# Designing a helical minibinder against the immunity protein Imm1

A tryptophan on a β-strand, accompanied by a cluster of methionines, marked the binding site on the immunity protein Imm1 from Actinoplanes. Polar and acidic residues bordered this nonpolar patch, and one loop presented a phenylalanine. The starting binder was a helical protein of 79 residues. All structures and binding effects described here were predicted by computation, and none was measured.

Target sequence: MSSWHFAHESGPVTGEGAVTHLRERVAAGELETWLRHDDGRMLGVVTNGNRAMVMAMDEFGDPSRHAVDPDANGEESGYRLSNGQVDRYDNRDTIPLGTALDVVRELIDHGRWPAEVAWQDDRN

Starting binder sequence: MSLYEKLKKIVDSITDPMARLKLRGILLIIEESGLSEEKYKKILELLKKAQFEISQSEPKDYKKPINDFYKEAKKVIEE

Co-folded model of the target and the binder:
């Protein structure tokens, strides 16, 4: 299924293409990336180059959830948004960047999340 | 400033990073929806209400006001 696209861009048709595009964005300093599905679902990826906050939203942004790393300790900063704000997250509320790329690949290629990634429901 | 820029200003003022990021995603949906000026004004008032409710909460509660905003904004968009 290839109905996902990068916000304000033509979306890649393959998961490999999406991963390559996301890596190119990060290398250019574009650390906040949004993908949107035609049915209203969204995926936000904000990276510091090492880890990523990965937030998934259903139709019109609700319900939402974010990927977690339950055994990770500490926190990291450097999660710069496109408006210049820089966020900090506990490492347990983020996943390694490589894992975030796997999430993007699976979503684009198969319309689903990798089974090994844990999510926290942010509803309510 | 434009109505969309007023929405962005409110979202940028939210101090909780995850709440702010969720709202940034919702604003993207709003921007891409091509809404009339009337609908933008309604959504702006709903977001101001959410901002006020967050500011009055003790302990600080981002979840309910943002969920309420989303629910009402969806109704406006779908009118």
């Amino acid at each position: 299924m290839s109905s996902w696209h990068f916000a304000h861009e033509s979306g890649p048709v393959t998961g490999e293409g999406a991963v390559t595009h996301l890596r190119e964005r990060v290398a250019a300093g574009e650390l906040e990336t949004w993908l949107r599905h035609d049915d209203g679902r969204m995926l936000g990826v904000v990276t510091n180059g090492n880890r990523a906050m990965v937030m998934a939203m259903d139709e019109f942004g609700d319900p939402s959830r974010h990927a977690v790393d339950p055994d990770a300790n500490g926190e990291e900063s450097g999660y710069r948004l496109s408006n210049g704000q820089v966020d900090r997250y506990d490492n347990r509320d983020t996943i390694p960047l490589g894992t975030a790329l796997d999430v993007v690949r699976e979503l684009i290629d198969h319309g689903r999340w990798p089974a090994e990634v844990a999510w926290q429901d942010d509803r309510n | 400033m434009s109505l969309y820029e007023k929405l962005k200003k409110i979202v940028d003022s939210i101090t909780d990073p995850m709440a702010r990021l969720k709202l940034r995603g919702i604003l993207l949906i709003i921007e891409e929806s091509g809404l009339s000026e009337e609908k933008y004004k309604k959504i702006l008032e709903l977001l101001k209400k959410a901002q006020f409710e967050i500011s009055q909460s003790e302990p600080k509660d981002y979840k309910k006001p943002i969920n309420d905003f989303y629910k009402e904004a969806k109704k406006v968009i779908e009118e």

In the starting model, the binder's helix 2 laid Leu21 and Leu28 against the target's Trp34, while its Arg20, Arg24 and Glu32 formed salt bridges with the target's Asp87, Glu32 and Arg36, respectively. Helix 1 supplied hydrogen bonds from Asp12, and helix 4 covered the target's Phe60. Each round applied its edits to the best design so far.

Round 1. Asp12Gln + Pro17Gln + Arg20Ile on the binder sent predicted binding far below that of the starting design. The original residues had engaged the target's Asn83, Gln85, Asp87 and Tyr89, and isoleucine could not reproduce the arginine's salt bridge or hydrogen bond. That loss may have mattered, but the variant could not be placed reliably on the target, and it was dropped.

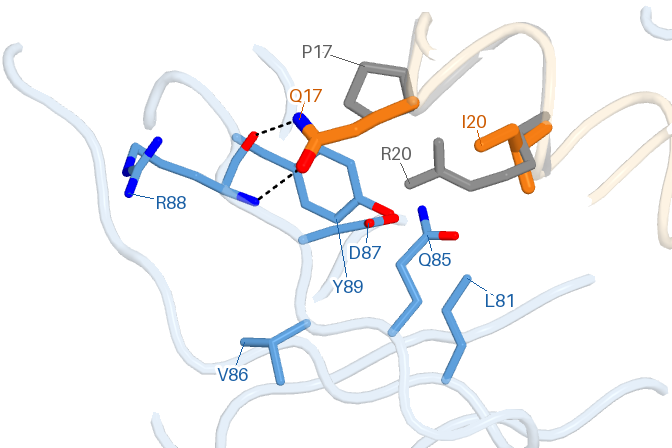
Pro17Gln and Arg20Ile, with old side chains in gray, new ones in orange, and target residues including Gln85, Asp87 and Tyr89 in blue. The close-ups each come from a single predicted structure, whose polar contacts are dashed; only those that persist from model to model count as bonds in the text.

Round 2. The net result of Asp12Glu + Lys74Glu + Glu78Arg was essentially unaffected predicted binding. Glu12 kept a backbone hydrogen bond with the target's Gln85 but lost the bond to Asn83, and Glu74 still rested on the target's Phe60. Arg78 removed a like-charge pairing with the target's Glu59 without making a lasting contact. The starting design was retained.

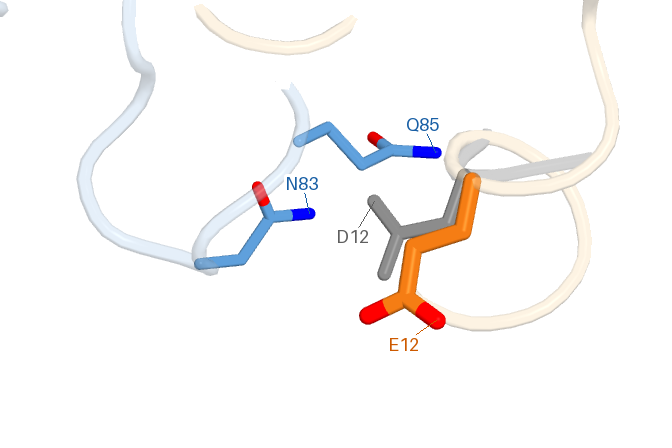
Asp12Glu beside the target's Asn83 and Gln85.

Round 3. The variant Asp12Ser + Leu21Ala + Lys74Asn, modelled against the target, showed a loss in affinity and was set aside. Leu21 had nestled against the target's Trp34, Val46 and Met55, whereas alanine only grazed the patch. Ser12 lost the bond to the target's Asn83, and Asn74 bonded to the backbone of its Phe60. Since positions 12 and 74 had just tolerated change, reduced nonpolar burial at 21 seemed the likeliest cause.

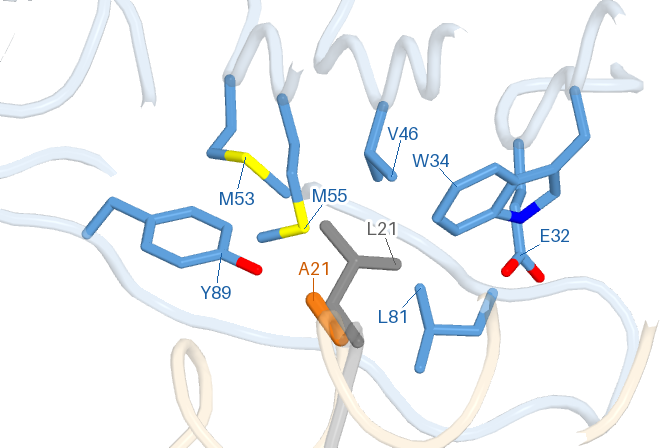
Leu21Ala among the target's Trp34, Val46, Met53 and Met55.

Round 4. With Arg24Ala + Glu32Gln + Glu78Asp, predicted binding fell relative to the starting design. Ala24 gave up the arginine's salt bridge to the target's Glu32, its hydrogen bond to Ser82 and its packing against Leu81. The binder's Gln32 no longer paired with the target's Arg36, and Asp78 made no stable contact. Lost charge complementarity was a plausible cost, though it could not be assigned to one edit.

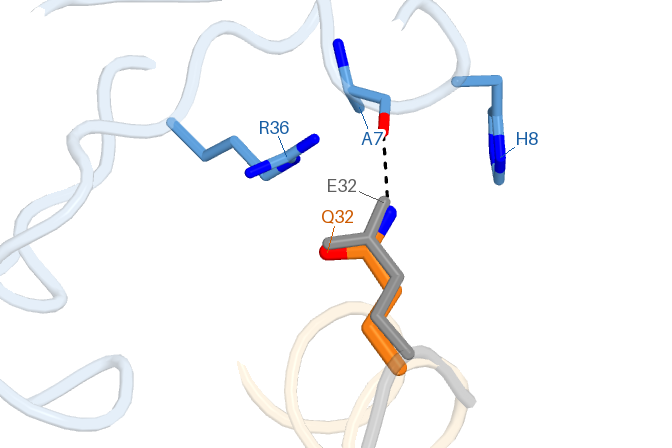
The binder's Glu32Gln near the target's Ala7, His8 and Arg36.

Round 5. On balance, Lys8Glu + Met18Ile + Ile29Pro left computed binding about the same, and the edits were not kept. Binder position 8 stayed clear of the interface. Ile18 exchanged the target's Met55 for Asp93 while retaining Met53, His66 and Tyr89, and Pro29 met the target's Met42 and Phe60 as isoleucine had.

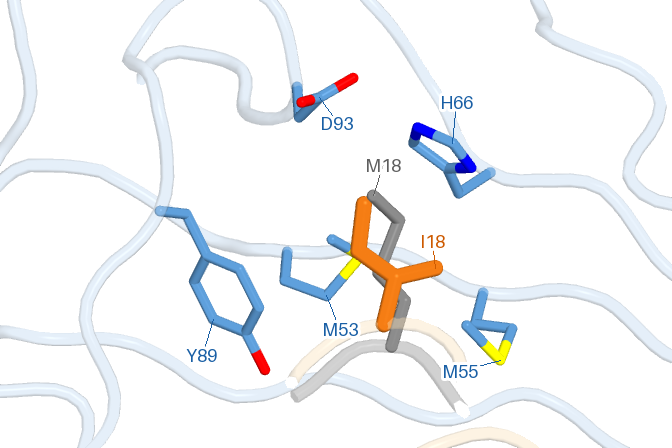
Met18Ile with the target's Met53, Met55, His66, Tyr89 and Asp93.

Round 6. The variant Leu21Gly + Arg24His + Leu28Ala showed a large loss in predicted affinity and was discarded. It removed both leucines from the target's Trp34, along with the arginine that paired with the target's Glu32. No dependable bound arrangement emerged. Presumably too little nonpolar surface remained to seat helix 2, which glycine may also have loosened.

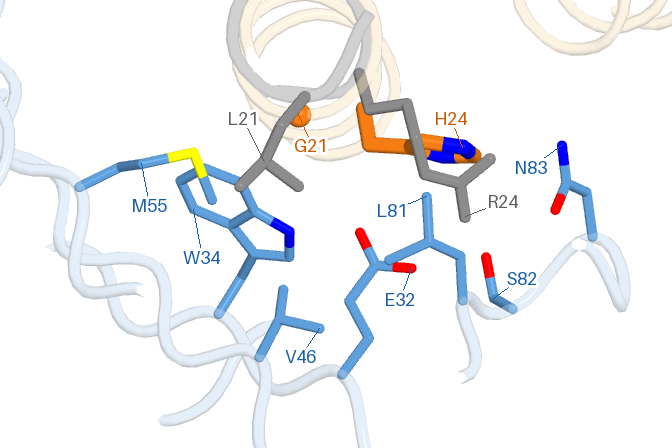
Arg24His and Leu21Gly facing the target's Glu32, Trp34, Val46 and Leu81.

Round 7. Arg24Tyr + Glu31Thr + Tyr70Val took predicted binding sharply down from the starting design. Tyr24 touched the target's Leu81 and hydrogen-bonded to Asn83 and Gln85, but offered no charge to the target's Glu32. Thr31 preserved the bond to the target's His8, while Val70 kept only Phe60 of the target stretch from Glu59 to Asp62. The new hydrogen bonds apparently did not make up for these losses.

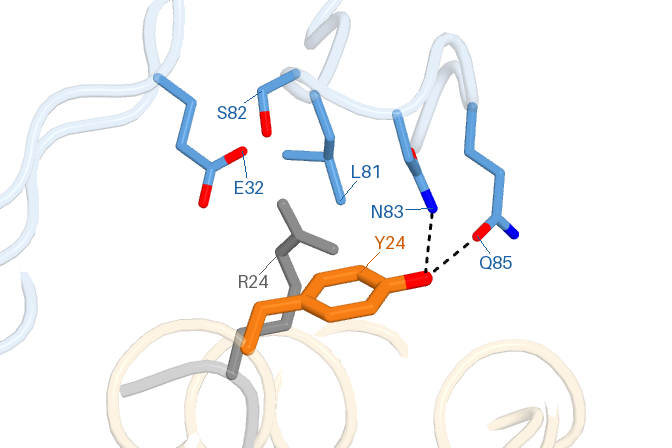
Arg24Tyr with the target's Glu32, Leu81, Asn83 and Gln85.

Round 8. The outcome of Met18Ile + Ile29Ala + Tyr70Gln was improved predicted binding, and this variant became the best design so far. Ile18 repeated its contacts from round 5, Ala29 retained the target's Phe60, and Gln70 lay against the target's Gly61 and Asp62. Elsewhere, the binder's Ile26 reached the target's Met57, and its Lys63 bonded to the target backbone at Asn124. Smaller side chains may have let the helices settle differently, although no edit could be credited alone.

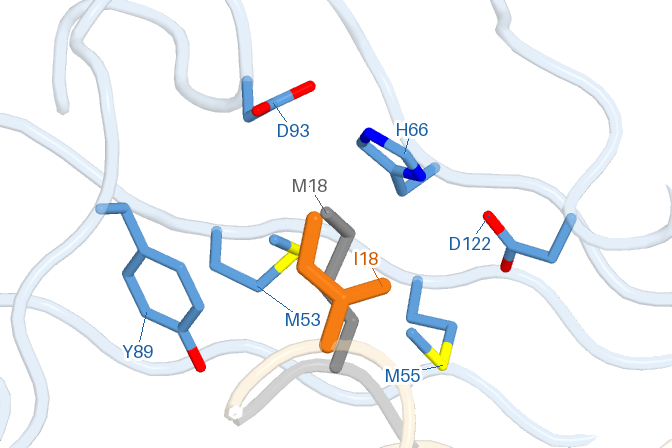
Met18Ile amid the target's Met53, His66, Tyr89 and Asp93.

Round 9. Modelled against the target, Arg20Ala + Ile26His + Lys74His lost much affinity relative to the round 8 design. Ala20 abandoned the target's Gln85 and Asp87, and the binder's Asp12 also lost its backbone bond with Gln85. Both histidines touched the target's Phe60, but position 74 surrendered a salt bridge to the target's Asp62. As in round 1, suspicion fell on the missing charge at position 20.

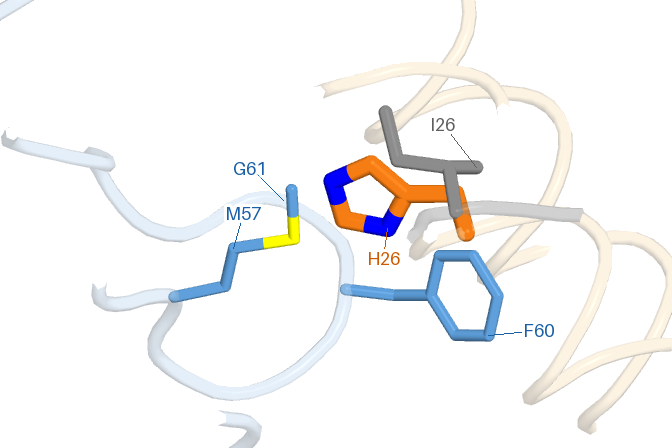
Ile26His beside the target's Met57, Phe60 and Gly61.

Round 10. Arg20Tyr + Glu32Asp + Gln70Lys on the binder lowered predicted binding greatly compared with the best design so far. Asp32 still paired with the target's Arg36, and Lys70 still met its Gly61 and Asp62. Tyr20, however, traded polar bonds to the target's Gln85 and Asp87 for packing against Leu81 and Asn83, which made it the most probable source of the loss.

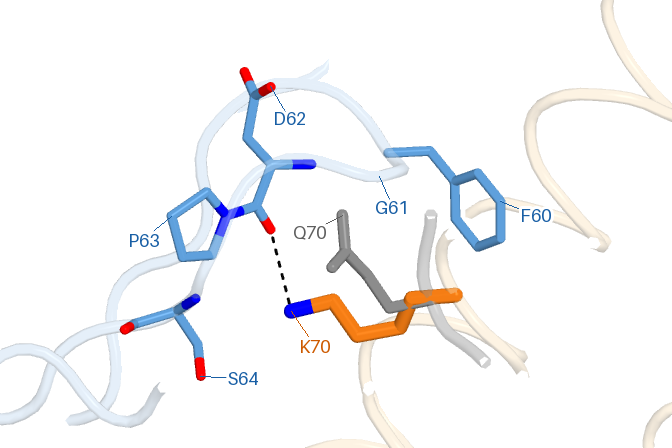
Gln70Lys along the target segment from Phe60 to Ser64.

Round 11. Taken together, Arg20Leu + Glu31Asp + Gln70Asp gave much poorer computed binding and were rejected. Leu20 reached only the target's Leu81, leaving Asp87 without its partner. Asp31 brushed the target's His8 as glutamate had, and Asp70 barely reached its Gly61 and Asp62. An acid near this acidic stretch may have compounded the loss at position 20.

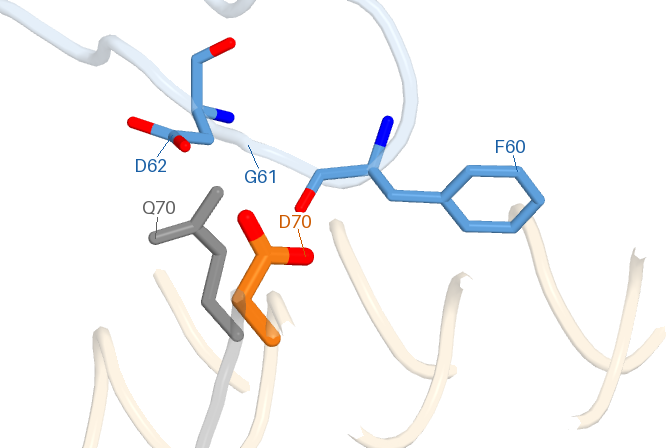
Gln70Asp near the target's Phe60, Gly61 and Asp62.

Round 12. The variant Pro17Leu + Lys22Gln + Arg24Pro suffered a large loss in predicted affinity, so the round 8 design stood. Leu17 shifted from the target's Asp87 to Met53, and Gln22 from its Met55 to Pro63. Pro24 touched the target's Trp34 but forfeited Glu32, Leu81 and Ser82. Besides removing a salt bridge, proline, which cannot donate a backbone hydrogen bond, may have strained helix 2.

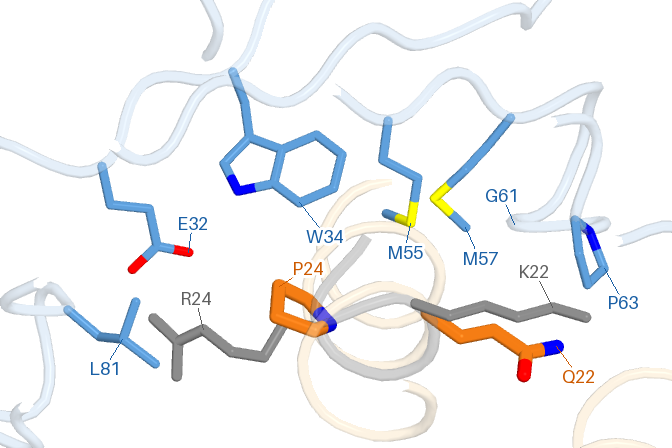
Arg24Pro and Lys22Gln with the target's Glu32, Trp34, Met55 and Pro63.

Round 13. With Arg20Lys + Lys22Ala + Ile77Ala, predicted binding rose, and all three edits were carried forward. Lys20 preserved the salt bridge to the target's Asp87 and the hydrogen bond to Gln85 while adding packing against Leu81. Ala22 and Ala77 still touched the target's Met55 and Phe60, respectively. The binder's Ile30 now reached that phenylalanine too, and its Lys60 paired with the target's Asp93. Keeping the charge at 20 while trimming bulk elsewhere may have improved the fit.

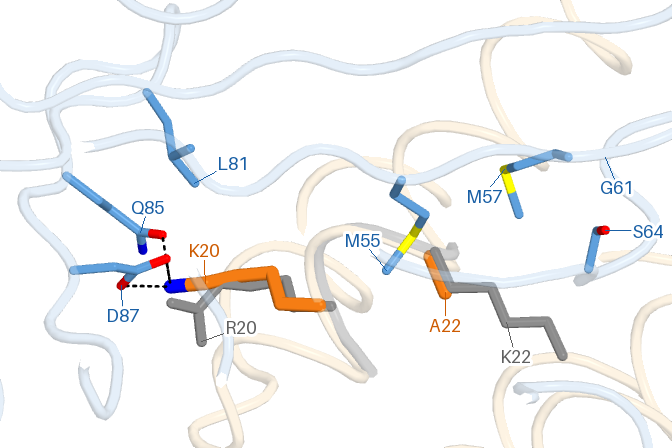
Arg20Lys and Lys22Ala with the target's Met55, Leu81, Gln85 and Asp87.

Round 14. The net effect of Pro17Trp + Leu21Ile + Ile26Thr was poorer predicted binding than the round 13 design. Trp17 spread over the target's Met53, His66 and Tyr89, all of which the binder's Ile18 lost, suggesting that the large ring displaced its neighbour. Ile21 exchanged the target's Val46 for Leu81, perhaps a less suitable fit, and Thr26 bonded to the target backbone at Phe60.

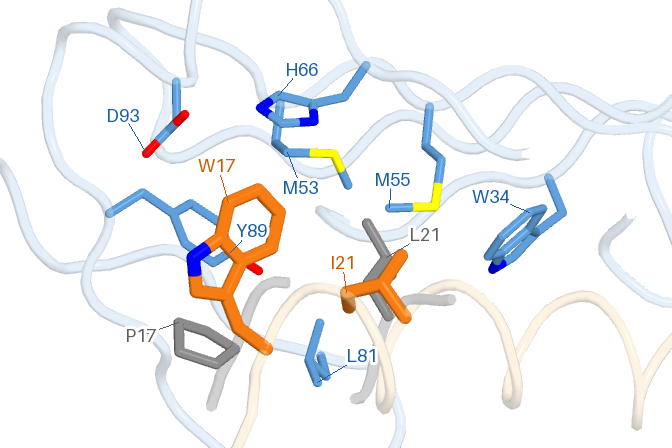
Leu21Ile and Pro17Trp against the target's Trp34, Met53, His66 and Tyr89.

Round 15. The variant Glu31Val + Glu32Asn + Ile66Thr showed a loss in computed affinity and was not adopted. Asn32 lost the salt bridge to the target's Arg36, Val31 gave up a faint contact with its His8, and Thr66 remained at the fringe of its Pro63. The salt bridge was the most visible casualty, but the binder's Asn67 also detached from the target's Asn124, leaving the cause uncertain.

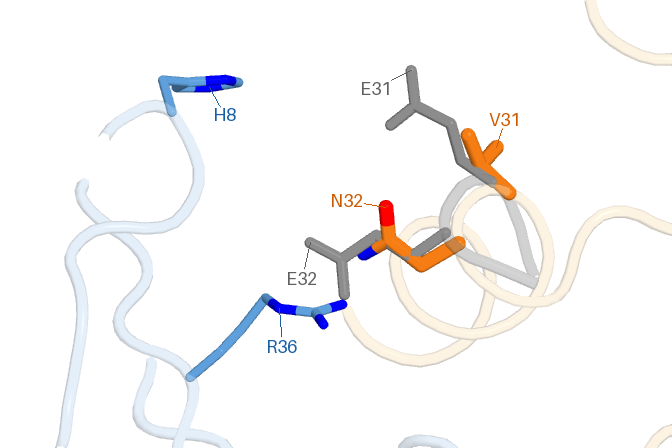
The binder's Glu32Asn and Glu31Val near the target's His8 and Arg36.

Round 16. Glu32Leu + Lys60Glu + Lys64Ile on the binder left predicted binding about level with the best design so far, which was retained. Leu32 only skimmed the target's Arg36, Glu60 lost the salt bridges to its Asp90 and Asp93, and Ile64 scarcely met its Asn124. The binder's Glu31 gained a hydrogen bond to the target's His8. Those salt bridges thus appeared dispensable or replaceable, which argued against the Arg36 pairing as the sole explanation of round 15.

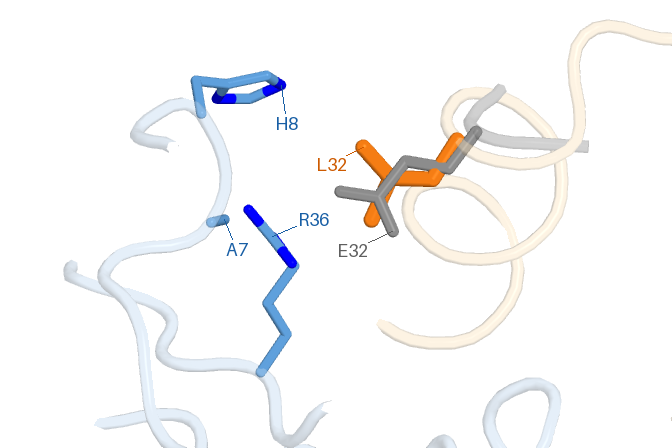
The binder's Glu32Leu beside the target's Ala7, His8 and Arg36.

Round 17. Modelled against the target, Pro17Ser + Lys20Ala + Leu28Phe lost affinity and was set aside. Ser17 added a hydrogen bond to the target backbone at Arg88, but Ala20 lost the salt bridge to the target's Asp87. Where leucine had touched the target's Ala7, His8, Trp34 and Met42, Phe28 kept only Met42. Both the missing charge and an ill-fitting ring could have contributed.

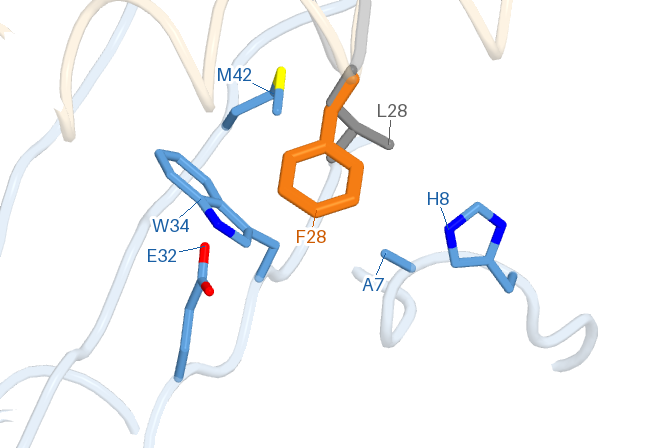
Leu28Phe with the target's Ala7, His8, Trp34 and Met42.

Round 18. Overall, Pro17Ser + Lys20Tyr + Arg24Glu produced poorer predicted binding and was not kept. Ser17 hydrogen-bonded to the target's Asp87 and the backbone of Arg88, whereas Tyr20 retained only the target's Leu81. Glu24 put a negative charge beside the target's Glu32, probably turning an attraction into a repulsion.

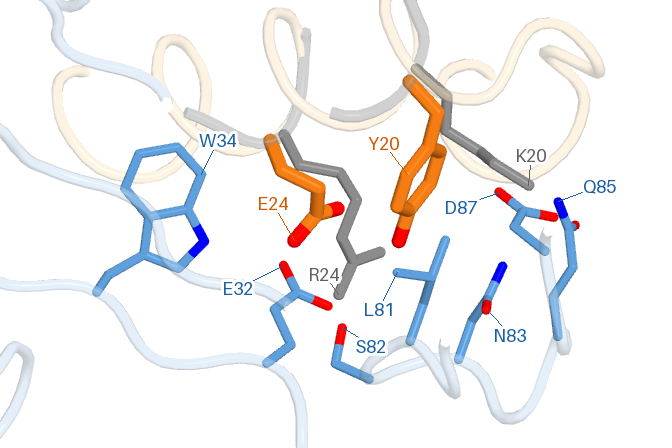
Arg24Glu and Lys20Tyr facing the target's Glu32, Leu81, Gln85 and Asp87.

Round 19. Glu32Lys + Lys64Phe + Gln70Glu on the binder drove predicted binding far below the best design so far. Lys32 lay against the target's Arg36, now with a like charge, and Phe64 lost contact with its Asn124. Glu70 moved its hydrogen bond from the target backbone at Phe60 to Ser64 and remained beside the acidic Asp62. Repulsion at positions 32 and 70 was a reasonable, though unisolated, explanation.

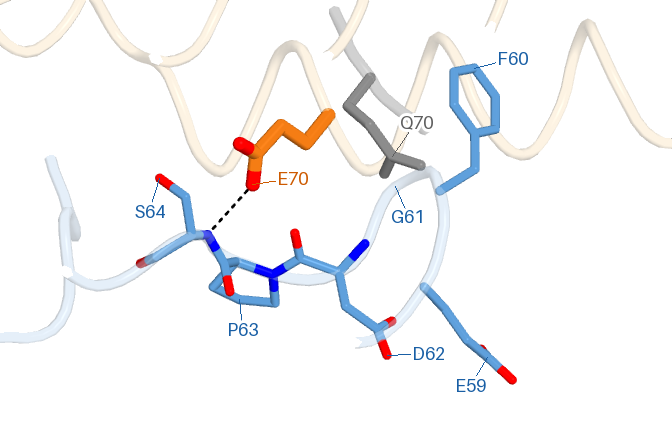
Gln70Glu along the target segment from Glu59 to Ser64.

The best design overall came from round 13 and was predicted to bind better than the start. It carried Met18Ile + Arg20Lys + Lys22Ala + Ile29Ala + Tyr70Gln + Ile77Ala.

Final binder sequence: MSLYEKLKKIVDSITDPIAKLALRGILLAIEESGLSEEKYKKILELLKKAQFEISQSEPKDYKKPINDFQKEAKKVAEE

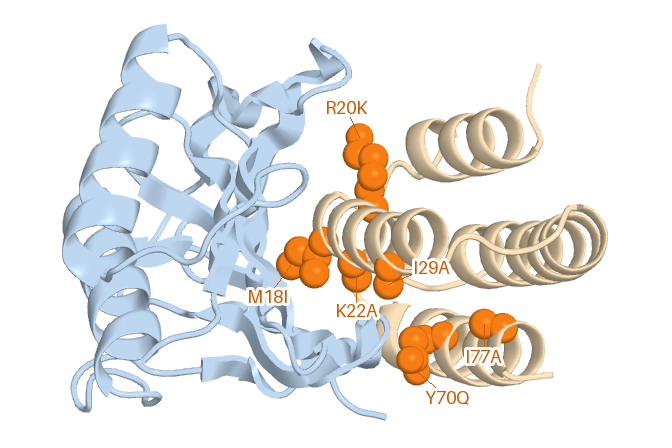
The final complex, with the target in pale blue, the binder in pale orange and side chains that differ from the start as orange spheres.

Because edits always came in groups, the preferences of single positions remained inferences. The predictions favored an interface carried by helix 2, with leucines at binder positions 21 and 28 covering the target's Trp34 and neighbouring methionines. They also favored long, positively charged side chains alongside: lysine or arginine at 20 for the target's Asp87 and Gln85, and arginine at 24 for its Glu32 and Ser82. Every variant lacking one of these features had weaker predicted binding, even when the replacement found new contacts.

Around that core, the predictions favored modest side chains on the binder: proline at 17, isoleucine or methionine at 18, alanine at 22, 29 and 77, and neutral glutamine at 70 against the target's Gly61 and Asp62. The salt bridges from binder positions 32 and 60 appeared more negotiable. The changes to avoid, on this computed evidence, were removing the positive charge at 20 or 24, shrinking or reshaping either leucine and, less certainly, adding bulk at 17, a charge at 70 or a positive residue opposite the target's Arg36.